# Nanobody mutants against the Roseburia porci HPr family phosphocarrier protein

Target sequence: MPTGIYLIRSEKRKVRWVSMYIRLDSVEKVKEFVNNIQSCEGEIDLISGRYEVDGKSLLGVFSLDLTKPIEVRVQKDDMTGQLEQMLCRYST

Starting nanobody (both chains numbered sequentially, without an antibody scheme): QVQLQESGGGLVQAGGSLRLSCAASGNIDVLNGAGWYRQAPGKEREFVAAISGNGLTLYADSVKGRFTISRDNAKNTVYLQMNSLKPEDTAVYYCASAANRYWGQGTQVTVSS

This is the structural model for those sequences.
């Protein structure tokens, strides 16, 4: 299953990003996801096609194409075990 | 430059109905993902409803079953039909675009008991 976290930036930079893919294929999942990440520290960005939205914005996330996998992008230091476990619930 | 303009607010008795409109001028794609928020005096702005680019809708629990969001792509306009209004719905209602964080100026809705 292609559900892992991917390192997408060089360690030579001061900021390292990781990403994984999720699917939010129902209104209930979108509401749950956004609610669950409100308390997380740091930026959580969602990318789908040309759109990049704040993962903590219900309007932003709901407006993405929910029929396709969504890339979640987080700074490596912000990818806590709790966050990773939560994201795996939605992984593709 | 894109402007969002809300209209349709006013004074209405409890149990009544209003229809809010949000028209975009400029880039027609602004309302491809759009929603409504509201802010009552002394409270934080809260989510009311959203419509996605492919027509899915989402509602706050407090308005579900009473409010309906819709979009008219030909007019580049998003609507909020508000039925069975309660005094608790009294607020300034704002239209918002998801993609570019555009906000309207707001329209006052006042529901009297």
């Amino acid at each position: 299953m292609p559900t892992g976290i991917y390192l997408i930036r060089s360690e030579k930079r001061k900021v390292r990003w990781v990403s994984m893919y999720i699917r939010l294929d129902s209104v209930e999942k979108v509401k749950e996801f956004v609610n669950n990440i409100q308390s997380c520290e740091g930026e959580i960005d969602l990318i789908s096609g040309r759109y990049e939205v704040d993962g903590k914005s219900l309007l932003g996330v709901f407006s993405l194409d929910l029929t396709k996998p969504i890339e979640v992008r987080v700074q490596k230091d912000d990818m806590t075990g709790q966050l990773e476990q939560m994201l795996c619930r939605y992984s593709t | 430059q894109v402007q969002l303009q809300e209209s349709g607010g006013g004074l209405v008795q409890a149990g009544g109905s209003l229809r809010l409109s949000c028209a975009a001028s400029g880039n027609i794609d602004v309302l491809n993902g759009a929603g409504w928020y509201r802010q009552a005096p002394g409270k934080e702005r809260e989510f009311v409803a959203a419509i996605s680019g492919n027509g899915l809708t989402l509602y706050a629990d407090s308005v579900k079953g009473r409010f309906t969001i819709s979009r008219d792509n030909a007019k580049n306009t998003v609507y909020l039909q508000m039925n069975s209004l309660k005094p608790e719905d009294t607020a300034v209602y704002y239209c918002a675009s998801a993609a570019n964080r555009y906000w309207g100026q707001g329209t006052q809705v006042t529901v009297s008991s």

All structures and outcomes here were computed by structure prediction, and none was measured in an assay.

## Leu58 to Met, Ala98 to Gly

With methionine in place of Leu58 and glycine in place of Ala98, the nanobody was expected to be a weaker binder. Leu58 in CDR2 had packed against target Val27, Lys31, Leu58 and Phe62, while Ala98 in CDR3 grazed target Leu59, Gly60 and Ser63. The mutant had no reliable pose to explain the loss.

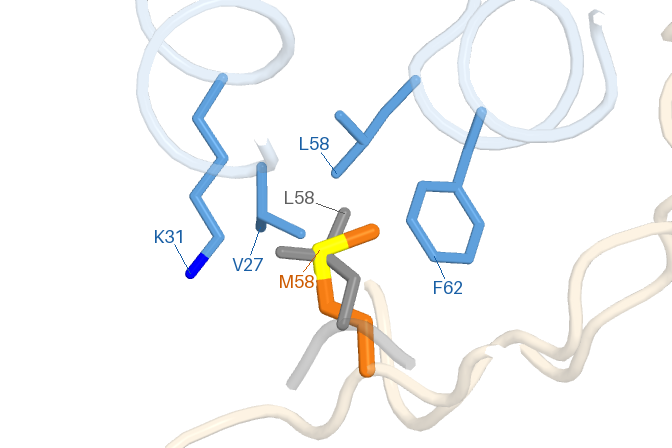
Position 58 as leucine (old, gray) and methionine (new, orange), with target Val27, Lys31, Leu58 and Phe62 (blue). Throughout, dashed lines are the polar contacts of just the one model drawn; the description keeps to bonds found in a majority of the models.

## Gly35 to Arg, Thr57 to Tyr

Arginine in place of Gly35 and tyrosine in place of Thr57 gave a weaker predicted binder. The original residues had lightly touched target Leu59 and Phe62, respectively. No convincing complex emerged, perhaps for lack of room.

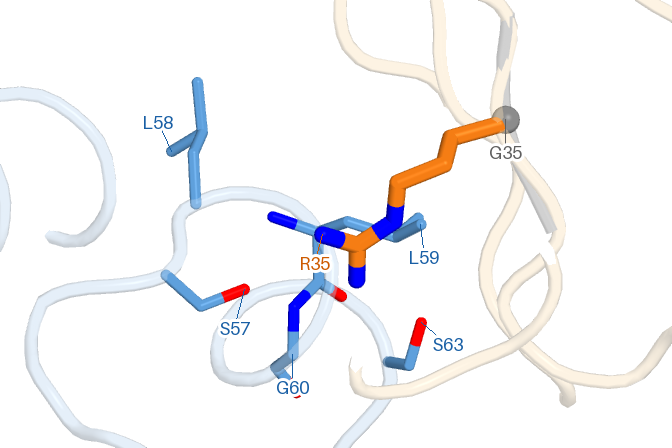
Arg35 laid onto the earlier pose, with target Leu58, Leu59 and Ser63.

## Gly33 to Thr, Leu58 to Ile

Threonine in place of Gly33 and isoleucine in place of Leu58 left predicted binding about the same. In a shifted pose, Thr33 in CDR1 packed against target Leu59, Phe62 and Ser63, where glycine had only brushed Ser63. Ile58 kept leucine's partners. The extra packing brought no net benefit, so the starting nanobody remained the working design.

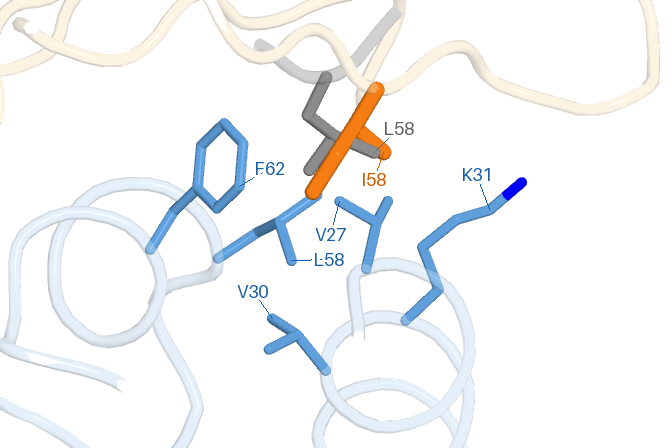
Isoleucine replacing Leu58, with target Val27, Val30, Lys31, Leu58 and Phe62.

## Leu56 to Ser, Ala96 to Val

A mutant with serine in place of Leu56 and valine in place of Ala96 was expected to bind about equally well. Position 56 still skimmed target Phe62, and Val96 firmed up a faint contact with target Leu59. The nanobody's Leu58 lost target Val27, possibly offsetting that gain.

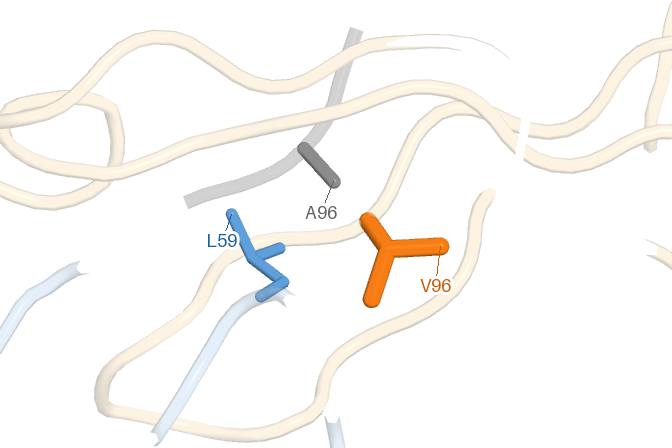
Valine replacing Ala96, with target Leu59.

## Gly33 to Tyr, Tyr59 to Gly

Tyrosine in place of Gly33, together with glycine in place of Tyr59, weakened predicted binding. Both positions had made marginal contacts, with target Ser63 and Lys31 respectively. The pose became uncertain, and either added bulk or a looser CDR2 could have been responsible.

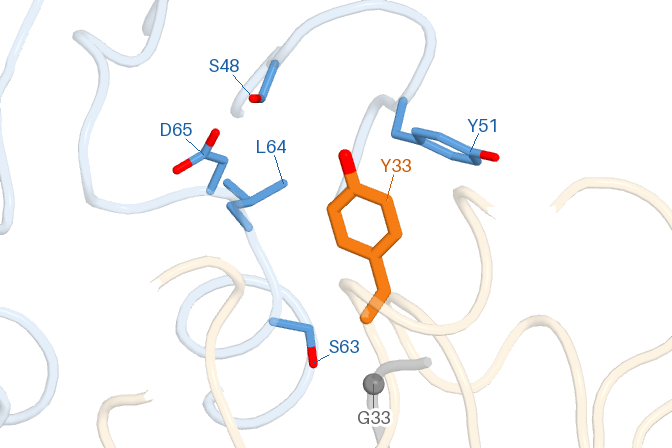
Tyrosine replacing Gly33, with target Tyr51, Ser63 and Leu64.

## Gly53 to Met, Leu58 to Gly

With methionine in place of Gly53 and glycine in place of Leu58, a weaker binder was expected. Gly53 had scarcely reached target Ser63, but Leu58 had covered a largely hydrophobic patch. Removing that side chain plausibly explained why no dependable pose was found.

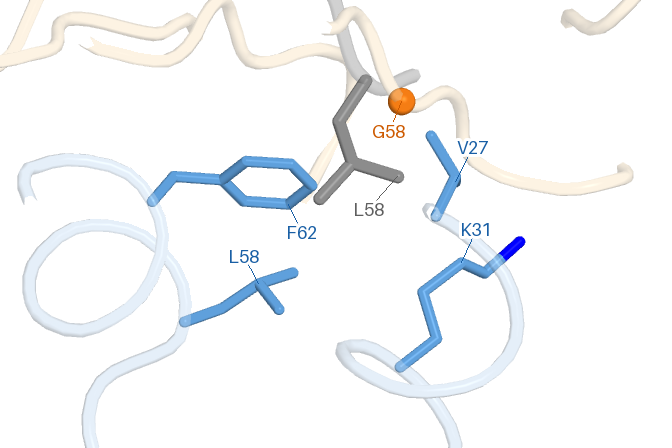
Glycine replacing Leu58, with target Val27, Lys31, Leu58 and Phe62.

## Gly33 to Arg, Arg101 to Ile

Arginine in place of Gly33 and isoleucine in place of Arg101 also produced a weaker predicted binder, without a trustworthy pose. Arg101 in CDR3 had made no lasting target contact. Arginine, like tyrosine, may have been too large at position 33, beside target Ser63.

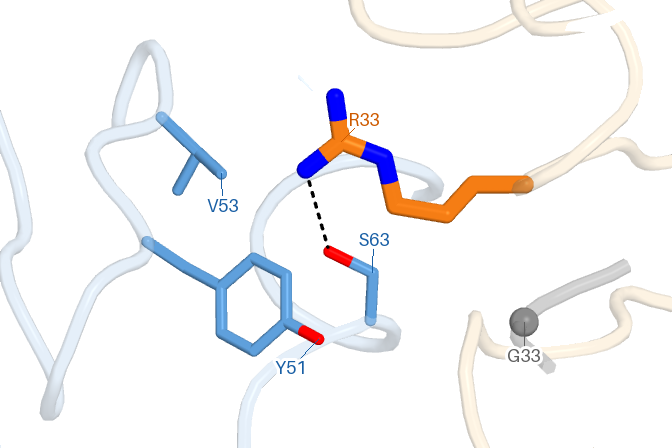
Arginine replacing Gly33, with target Tyr51, Val53 and Ser63.

## Gly33 to Ala, Leu58 to Met

The mutant with alanine in place of Gly33 and methionine in place of Leu58 was expected to be a far stronger binder, and became the working design. The pose shifted, and Ala33 packed against target Leu59, Phe62 and Ser63. Met58 added target Val30 to leucine's partners, perhaps through its longer, flexible chain. The nanobody's Leu56 reached target Val27, and its Tyr59 backbone hydrogen-bonded to target Lys31. Since Met58 had fared poorly alongside Gly98, its value apparently depended on context.

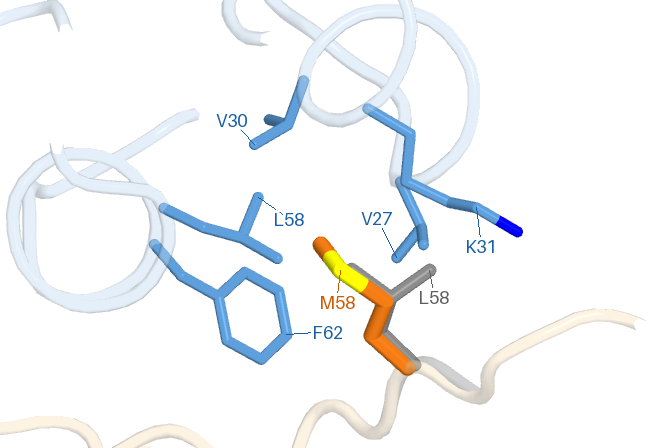
Methionine replacing Leu58, the old binder laid onto the new pose, with target Val27, Val30, Lys31 and Phe62.

## Met58 to Leu, Ala98 to Glu

Leucine in place of Met58 and glutamate in place of Ala98 made the expected binding far weaker. Leu58 missed target Val30 and Lys31, while Glu98 gave up alanine's packing on target Leu59, an unsuitable partner for a charge. The pose moved, and target Lys31 lost both its Tyr59 hydrogen bond and its salt bridge to framework Asp61.

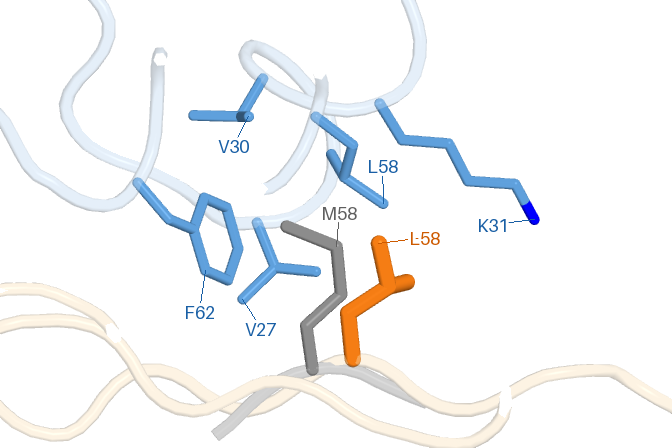
Leucine replacing Met58, with target Val27, Val30, Lys31 and Phe62.

## Ser97 to Val, Ala98 to Met

With valine in place of Ser97 and methionine in place of Ala98, the prediction was for a weaker binder. Position 97 still only grazed target Leu59, and Met98 lost alanine's contact with it. Fit therefore seemed to matter more than hydrophobicity at position 98.

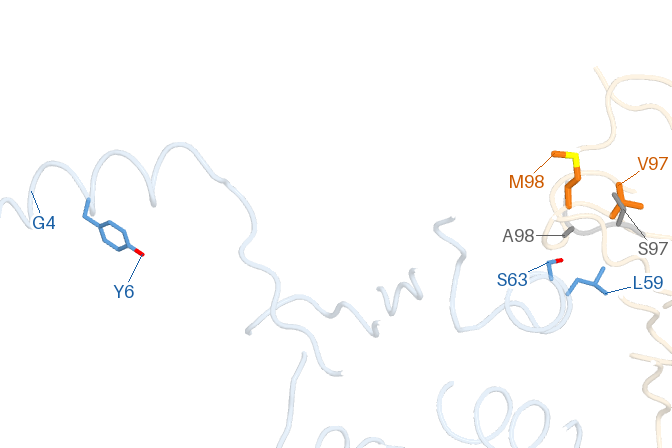
Val97 and Met98 replacing serine and alanine, with target Leu59 and Ser63.

## Asn32 to Arg, Gly53 to Tyr

Arginine in place of Asn32 and tyrosine in place of Gly53 yielded a stronger predicted binder, the new working design. Asn32 in CDR1 had only brushed target Ser63. In a shifted pose, Arg32 packed against target Tyr51 and Ser63 and hydrogen-bonded to Tyr51 and the Ser63 backbone, as suits a long hydrogen-bond donor. Tyr53 lightly met target Ser63, Leu64 and Asp65, where glycine had no steady contact. Together these apparently outweighed losing the Asp61 salt bridge and Leu56's packing on target Val27.

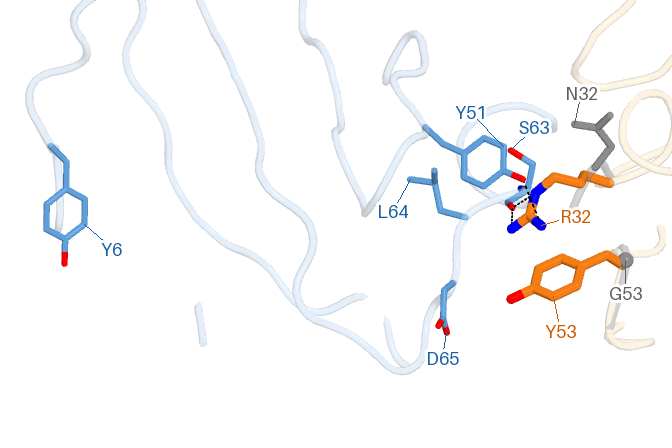
Arg32 and Tyr53 replacing asparagine and glycine, with target Tyr51, Ser63, Leu64 and Asp65.

## Ala34 to Thr, Tyr53 to Glu

A weaker binder was expected from threonine in place of Ala34 and glutamate in place of Tyr53. Position 34 still skimmed target Leu59, but Glu53 lost tyrosine's contacts, possibly repelled by target Asp65. Arg32, Met58 and Ala98 lost packing on target Ser63, Val30 and Leu59, respectively. Gains elsewhere, including the restored Asp61 salt bridge, did not compensate.

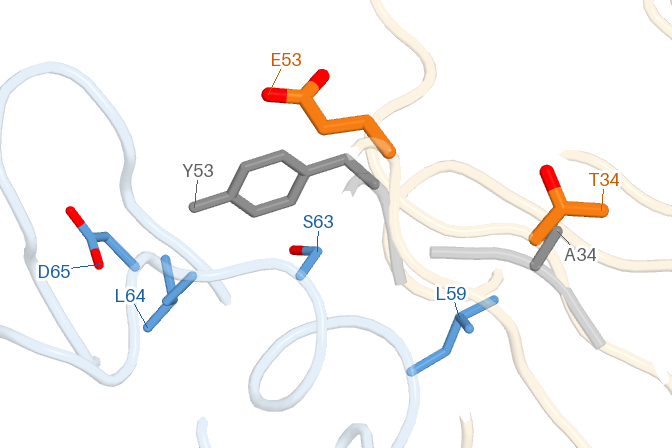
Glu53 and Thr34 replacing tyrosine and alanine, with target Leu59, Ser63, Leu64 and Asp65.

## Ala33 to Val, Leu56 to Val

Valine in place of both Ala33 and Leu56 gave a far weaker predicted binder. Both positions kept their partners, including target Phe62, and the Asp61 salt bridge returned. However, Arg32 lost its hydrogen bond to target Tyr51, and Met58 lost target Val30. The branched side chains may have disturbed the fit of these neighbors.

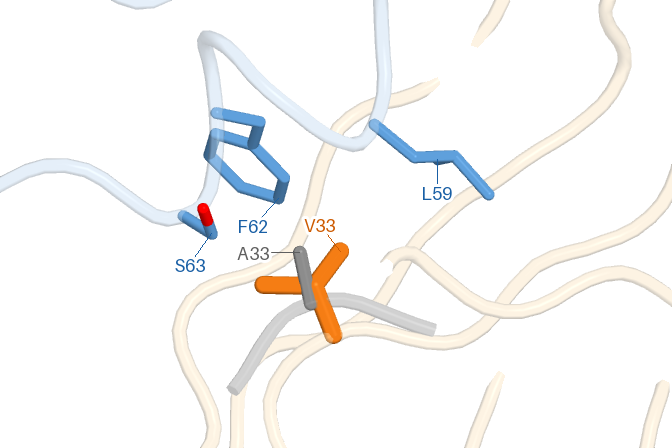
Valine replacing Ala33, with target Leu59, Phe62 and Ser63.

## Ile51 to Asn, Thr57 to Trp

With asparagine in place of Ile51 and tryptophan in place of Thr57, expected binding weakened. Both CDR2 positions stayed marginal to target Phe62, suggesting an indirect effect. Met58 lost target Val30 and Tyr59 lost its hydrogen bond, although Asp29 gained one to target Tyr51 and Leu56 regained target Val27.

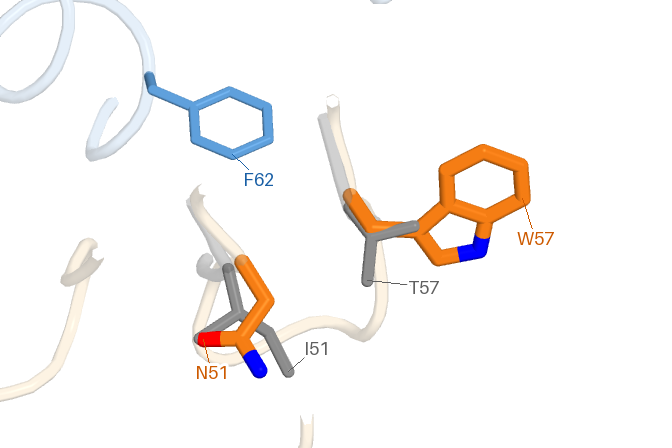
Trp57 and Asn51 replacing threonine and isoleucine, with target Phe62.

## Ile51 to Leu, Ala98 to Pro

Leucine in place of Ile51 and proline in place of Ala98 were expected to make a far weaker binder. Position 51 still barely reached target Phe62, and Pro98 added target Ser63 to alanine's contact with Leu59. Yet Ala33 lost target Leu59 and Met58 lost target Val30, perhaps because rigid proline altered the fit.

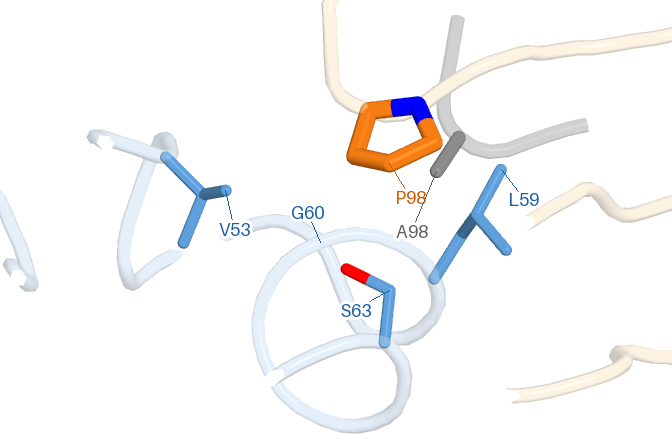
Proline replacing Ala98, with target Leu59, Gly60 and Ser63.

## Met58 to Phe, Tyr59 to Arg

Predicted binding was far weaker with phenylalanine in place of Met58 and arginine in place of Tyr59. Phe58 missed target Val30, and Arg59 lost the backbone hydrogen bond to target Lys31, whose charge it shared. The pose shifted, separating Leu56 from target Phe62. Tyr53 gained packing on target Ser63 and Leu64 and a backbone hydrogen bond with Phe62, evidently too little to compensate.

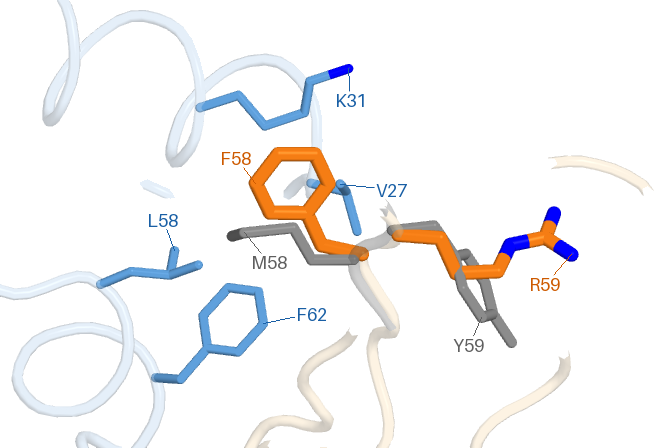
Phenylalanine replacing Met58, the old binder laid onto the new pose, with target Val27, Lys31, Leu58 and Phe62.

## What the predictions favored

The best design carried Arg32, Ala33, Tyr53 and Met58. It had a confidently modelled interface and was expected to be a far stronger binder than the starting nanobody.

Final sequence: QVQLQESGGGLVQAGGSLRLSCAASGNIDVLRAAGWYRQAPGKEREFVAAISYNGLTMYADSVKGRFTISRDNAKNTVYLQMNSLKPEDTAVYYCASAANRYWGQGTQVTVSS

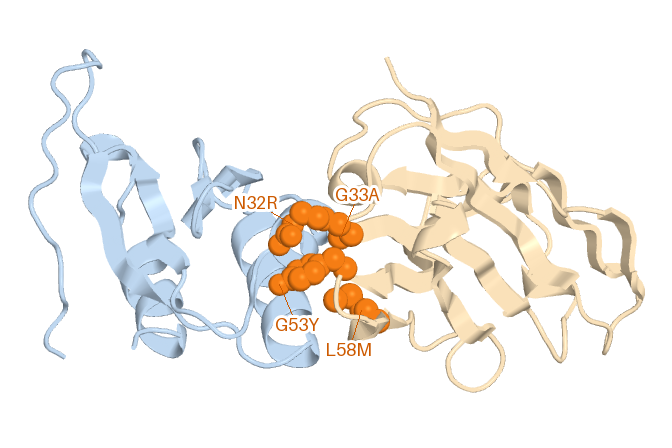
The final complex, target pale blue and nanobody pale orange, with replaced side chains as orange spheres.

The predictions favored close hydrophobic cover of the target's helical face. Flexible Met58 spanned target Val27, Val30, Lys31, Leu58 and Phe62, and losing its Val30 contact repeatedly accompanied weaker predicted binding. The nanobody's Ala50, Ser52 and Leu56 surrounded target Phe62, framework Phe47 met target Leu58, and small alanines at 33 and 98 fitted against target Leu59.

Polar contacts completed the interface: Arg32 to target Tyr51 and Ser63, Asp29 in a salt bridge with target Arg50, and the Tyr59 backbone to target Lys31. Framework Lys64 remained near that lysine, a possible repulsion.

Replacements were tested only in pairs, so individual effects remained inferences. The predictions disfavored mutants with bulky residues at 33, aromatics at 57, glycine or phenylalanine at 58, glutamate at 53, or any tested replacement of Ile51, Tyr59 or Ala98.